Side-chain changes in a minibinder for H/ACA ribonucleoprotein complex subunit 2

The binder covers a largely nonpolar surface of H/ACA ribonucleoprotein complex subunit 2: a leucine-rich helix with an acidic end, the strand beside it, and stretches near both termini. All structures here are computed rather than measured, as is every verdict on whether a change strengthens, weakens or maintains binding.

Target sequence: MASESAAWPLADAALEQELLDMVQQCSHYRQLKKGANEATKSLNRGVSELIVLAADTTPLAILLHLPLLCEDKNVPYVYVKSKIALGRACGVSRAVIAASITSNEGSELANSIRTLREKVERLAI

Starting binder: DWYYIQTKFLEHFKIRFEDLIKEAPDVLPVYEEMLEDYKKVKNKKTFIKAMKKAIKKLHKVYLGIDFKP

The 69-residue binder meets the target mainly through its first and third helices. Each mutant is made from and compared with the reference, meaning the best design so far.

Binder Ile55, in the third helix, rests against target Leu64, His65 and Leu68. What does Ile55 to Tyr do? The mutant ranks worse. It has no reliable modelled pose, but an aromatic ring may be too bulky here.

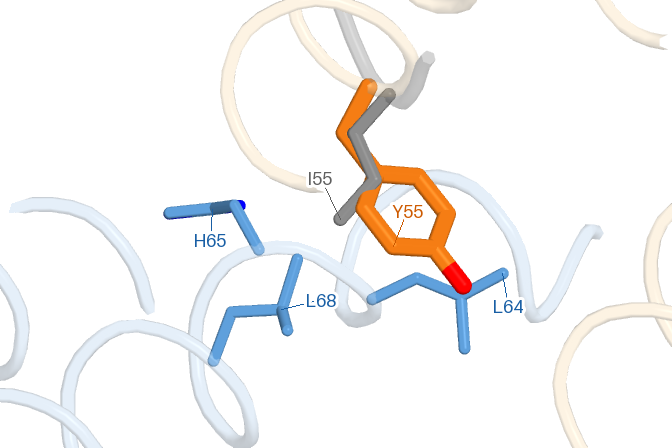
Ile55 to Tyr, with the old side chain gray, the new one orange, and target Leu64, His65 and Leu68 blue. In every panel, a dashed line is a polar contact in that particular model; the text counts only contacts that most of the models share.

On the same helix, binder Ile48 touches target Leu68, Glu71 and Asp72. How does Ile48 to Lys fare? It is predicted to be very damaging, and the binder's placement becomes uncertain. Nonpolar cover for Leu68 probably matters more than a positive charge near the acids.

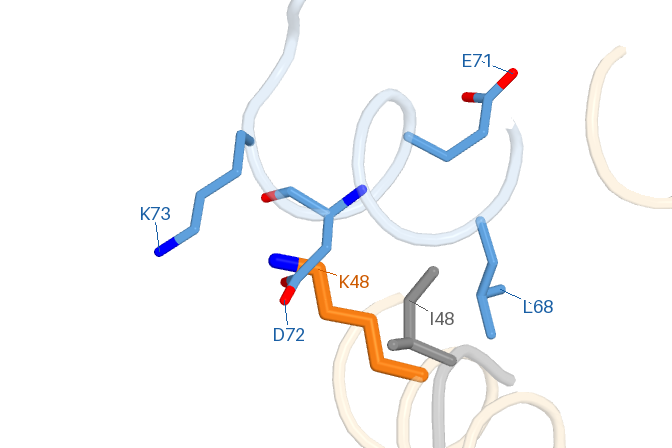
Ile48 to Lys, overlaid on the reference pose, with target Leu68, Glu71, Asp72 and Lys73.

What about Ile55 to Asn, at the binder position facing target Leu64, His65 and Leu68? This ranks far worse and yields no trustworthy pose. A short polar amide is presumably a poor partner for the leucines.

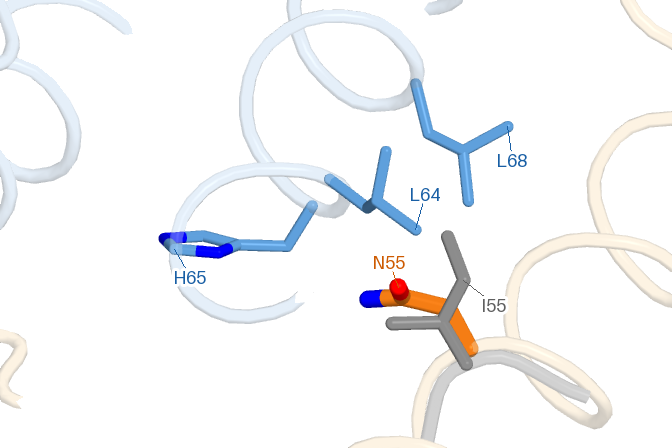
Ile55 to Asn, overlaid on the reference pose, with target Leu64, His65 and Leu68.

In the first helix, binder His12 lies against target Trp8 and hydrogen-bonds to the backbone of Ser5. What follows from His12 to Tyr? The change is computed to be unfavorable. Its contacts are uncertain, though the longer side chain may not fit where histidine does.

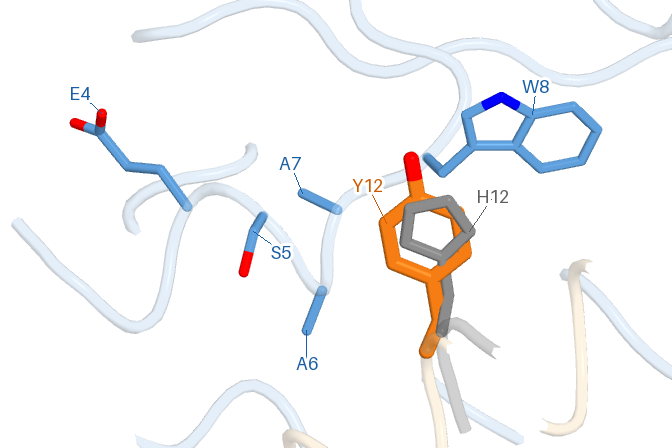
His12 to Tyr, beside the target stretch from Glu4 to Trp8.

Binder Met51 reaches from the third helix to target Leu68. How does Met51 to Ile compare? It ranks far worse, with no dependable model of the complex. Both residues are nonpolar, so the loss of methionine's reach and flexibility is a plausible cause.

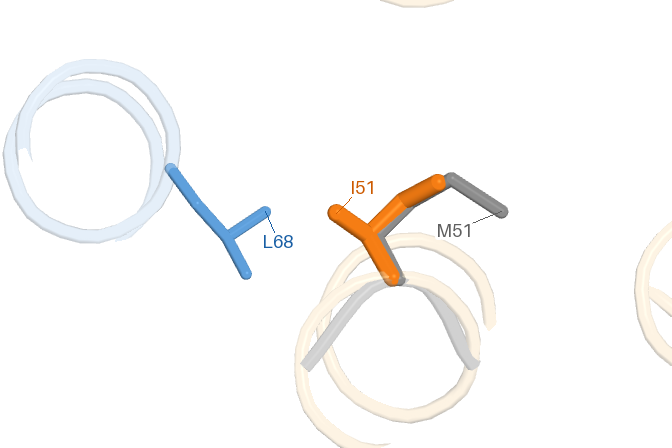
Met51 to Ile, overlaid on the reference pose, with target Leu68.

Pro69 ends the binder's tail and has no persistent contact with the target. Does Pro69 to Glu matter? It is predicted to be harmless but brings no gain, and is not kept. Glutamate also stays free of the target, which may explain this, although binder Ile15 and Arg16 lose some contact with target Ala6.

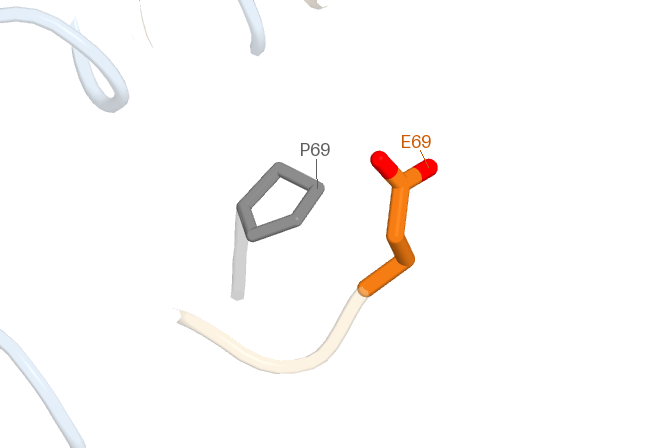
Pro69 to Glu, with the earlier binder overlaid on the new pose and no target residue near enough to draw.

Binder Tyr62, late in the third helix, sits on target Pro59 and Ala61. What comes of Tyr62 to Trp? The change is predicted to be very harmful. The binder cannot be placed reliably, and one possibility is that the wider indole crowds these small residues.

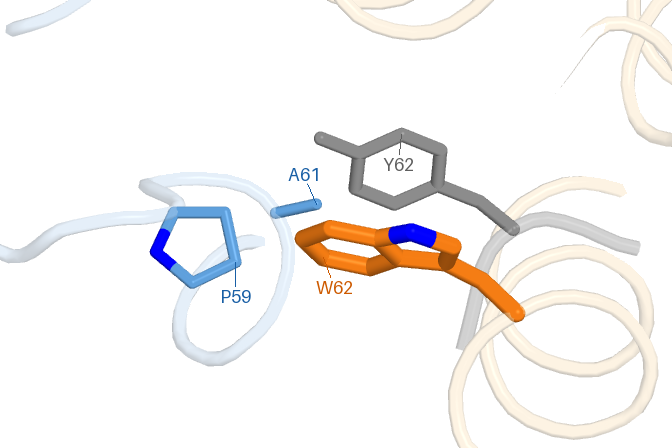
Tyr62 to Trp, with target Pro59 and Ala61.

From the first helix, binder Arg16 touches target Ala6, Leu60 and Leu64, and hydrogen-bonds to Tyr79 and the Ala6 backbone. Where does Arg16 to Ala rank? It ranks far better and becomes the reference. Alanine nestles against target Ala61 and Leu64, while binder His12, Leu20 and Leu58 gain contact with target Ala6, Pro59 and Ala61, respectively. Binder His59 loses its hydrogen bond to the target's Ala61 backbone. Removing a long, charged side chain probably lets the nonpolar surfaces fit more closely, outweighing the lost bonds.

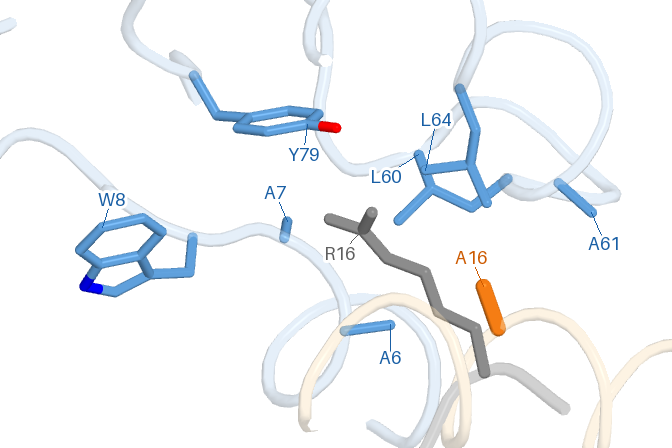
Arg16 to Ala, with target residues including Ala6, Leu60, Ala61, Leu64 and Tyr79.

Binder Tyr4, early in the first helix, contacts target Ala124 and Ile125 and hydrogen-bonds to the latter's backbone. What is the effect of Tyr4 to Ser? It is predicted to be tolerated, leaving the reference unchanged. Serine makes no lasting contact, suggesting that tyrosine contributes little at this edge.

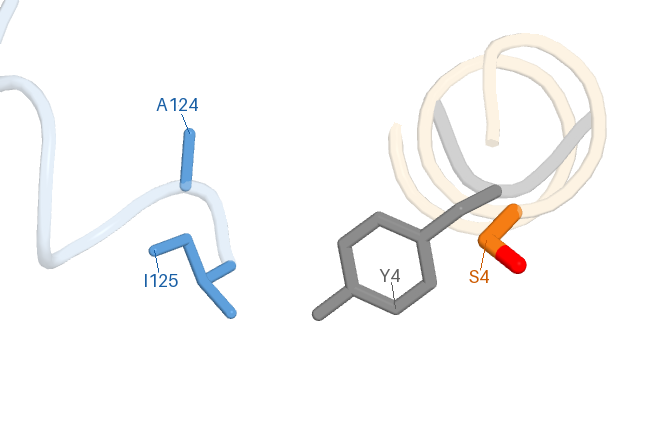
Tyr4 to Ser, with target Ala124 and Ile125.

Binder His12 now touches target Ala6 as well as Trp8, and still bonds to the Ser5 backbone. How does His12 to Arg do? It is computed to be strongly unfavorable. Arginine keeps the packing but not the hydrogen bond, and binder Ala16, Lys52 and Tyr62 lose contact with target Leu64, Leu68 and Ile62, respectively. Its length and charge may unsettle the wider interface.

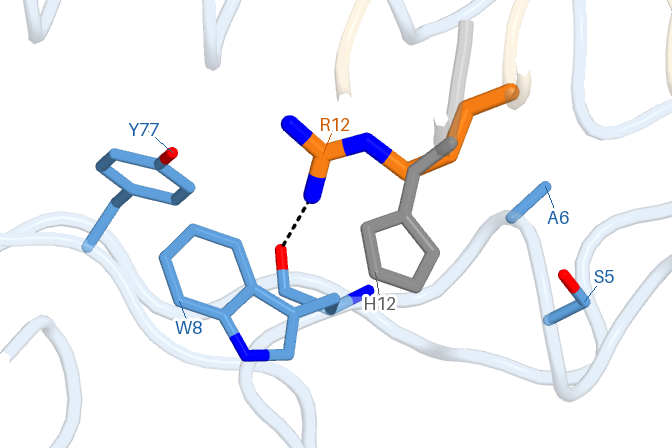
His12 to Arg, with target Ser5, Ala6, Trp8 and Tyr77.

Binder Phe9, in the first helix, meets target Pro67, Leu68, Glu71 and Tyr77. What happens with Phe9 to Leu? The change is predicted to be highly advantageous and joins Ala16 in the reference. Leucine contacts target Trp8 and Tyr77, binder Trp2 reaches target Glu71, and binder Ile5 settles against target Trp8 and Ala124. Contacts with target Ser5 disappear, as does that between binder Lys52 and target Leu68. The smaller side chain seems to let the start of the helix seat more snugly.

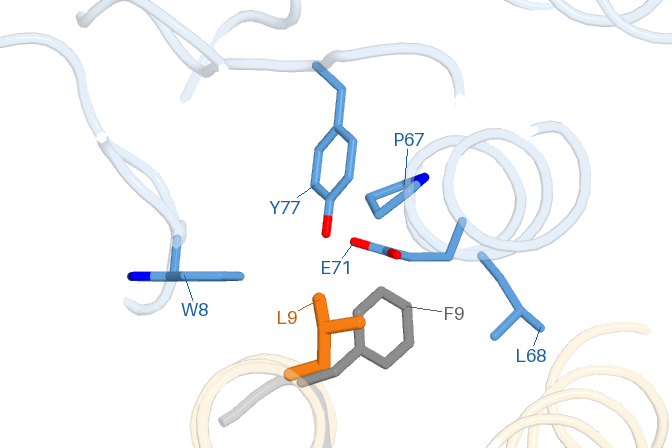
Phe9 to Leu, with target Trp8, Pro67, Leu68, Glu71 and Tyr77.

In the binder's tail, Phe67 leans on target His65. What does Phe67 to Leu bring? The mutant ranks about the same and is not carried forward. Leucine does not stay against the target, so the ring's contact is probably dispensable.

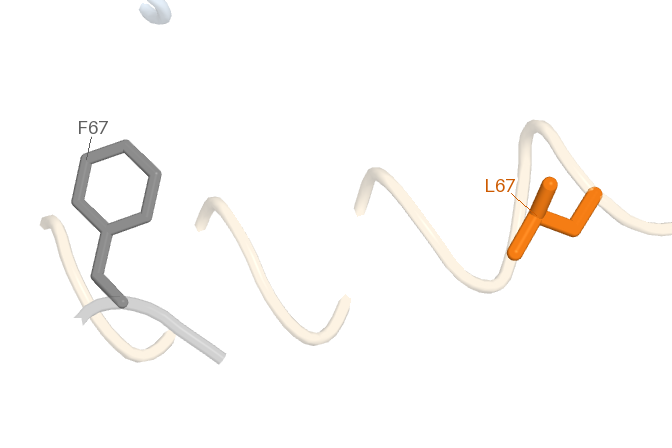
Phe67 to Leu, with the earlier binder overlaid on the new pose and no target residue within drawing range.

And Pro69 to Ile, at the binder's tip, where proline has no regular target partner? This ranks better, so Ile69 enters the reference. Isoleucine reaches target His65, and binder Lys52 regains target Leu68, while binder Phe13, Ile48 and His59 give up some contact. A nonpolar side chain may anchor the tail in a way that proline and glutamate do not.

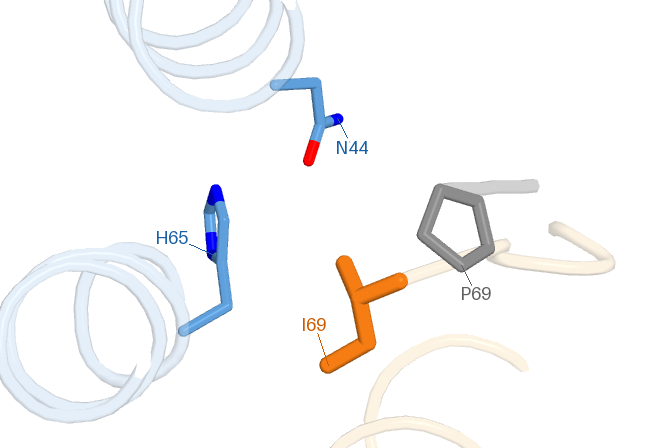
Pro69 to Ile, with target Asn44 and His65.

Binder Ile55 still lies among target Leu64, His65 and Leu68. How does Ile55 to Lys turn out? It is predicted to be severely damaging. Lysine touches target Ile62 and hydrogen-bonds to His65 but leaves both leucines, and binder Leu9 loses target Glu71 and Tyr77. Together with the tyrosine and asparagine mutants, this suggests a site suited to a compact hydrocarbon side chain.

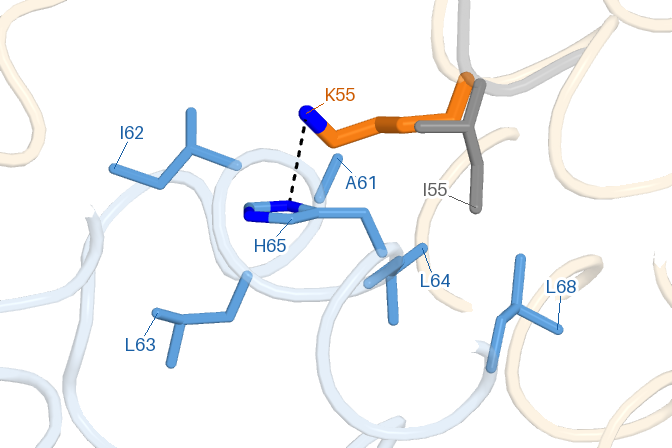
Ile55 to Lys, with target Ala61 through His65 and Leu68.

Binder Phe13, in the first helix, covers target Leu64. What results from Phe13 to Arg? The change is computed to be unfavorable. Arginine touches target Leu64 and Leu68 and hydrogen-bonds to the Leu64 backbone, but binder Leu9 parts from target Glu71 and Tyr77. Burying a charge among leucines likely costs more than the bond returns.

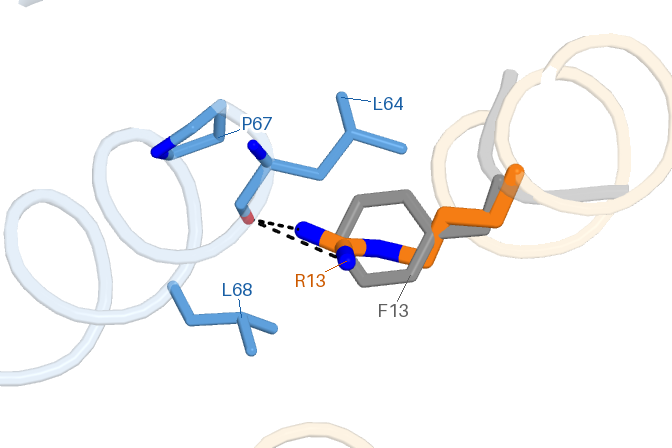
Phe13 to Arg, with target Leu64, Pro67 and Leu68.

Binder Lys8, also in the first helix, runs alongside target Trp8. Where does Lys8 to Phe stand? It ranks worse. Phenylalanine still meets the tryptophan, but binder Ile5 no longer does, and binder Tyr4 leaves target Ala124 and Ile125. The rigid ring may displace its neighbors.

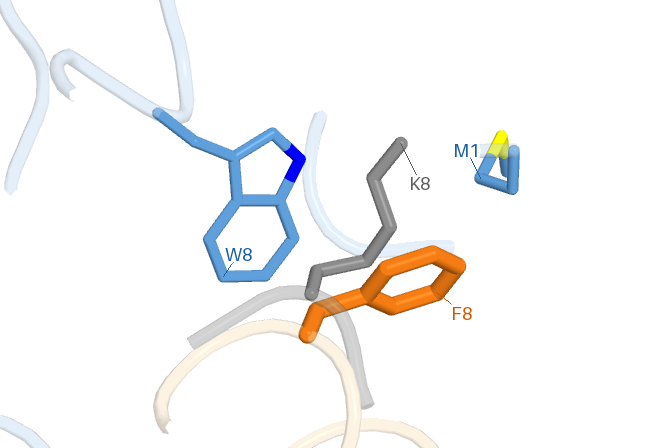
Lys8 to Phe, with target Met1 and Trp8.

Binder His12 is now surrounded by target Ala6, Ala7, Trp8, Leu60, Leu64 and Tyr79, hydrogen-bonding to Tyr79 and the Ala6 backbone. What does His12 to Gln do? It is predicted to be tolerated, and the reference keeps histidine. Glutamine retains much of the packing and bonds to target Tyr79 and the Trp8 backbone, with mixed gains and losses elsewhere. Unlike tyrosine or arginine, it is close to histidine in size, which probably lets it fill the same role.

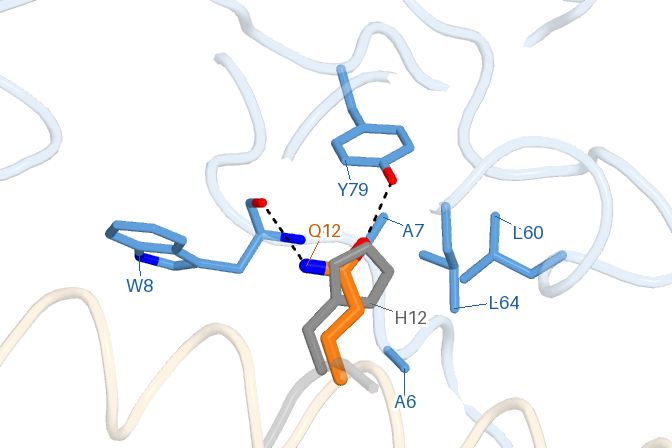
His12 to Gln, with target Ala6, Ala7, Trp8, Leu60, Leu64 and Tyr79.

The best design combines Arg16 to Ala, Phe9 to Leu and Pro69 to Ile. It ranks far better than the start, and its interface is predicted with confidence.

Final sequence: DWYYIQTKLLEHFKIAFEDLIKEAPDVLPVYEEMLEDYKKVKNKKTFIKAMKKAIKKLHKVYLGIDFKI

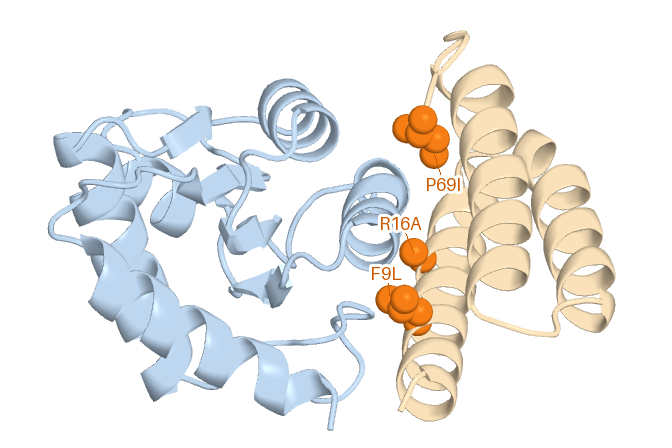
The final complex, with the target pale blue, the binder pale orange and the side chains that differ from the start as orange spheres.

The predictions favor closely fitted nonpolar cover for the target helix around Leu64 and Leu68. On the binder, that means Phe13, Ile48, Met51 and Ile55, with Tyr62 at the rim. They favor a small residue at binder position 16, leucine over phenylalanine at 9, and a medium-sized hydrogen-bonding residue, histidine or glutamine, at 12. Isoleucine at 69 is predicted to be helpful beside target His65, while the rings at binder positions 4 and 67 appear optional.

The changes to avoid, by the same predictions, are positive charge at binder positions 12, 13, 16, 48 and 55, a polar amide at 55, isoleucine at 51, and bulkier aromatic side chains at 8, 12, 55 and 62.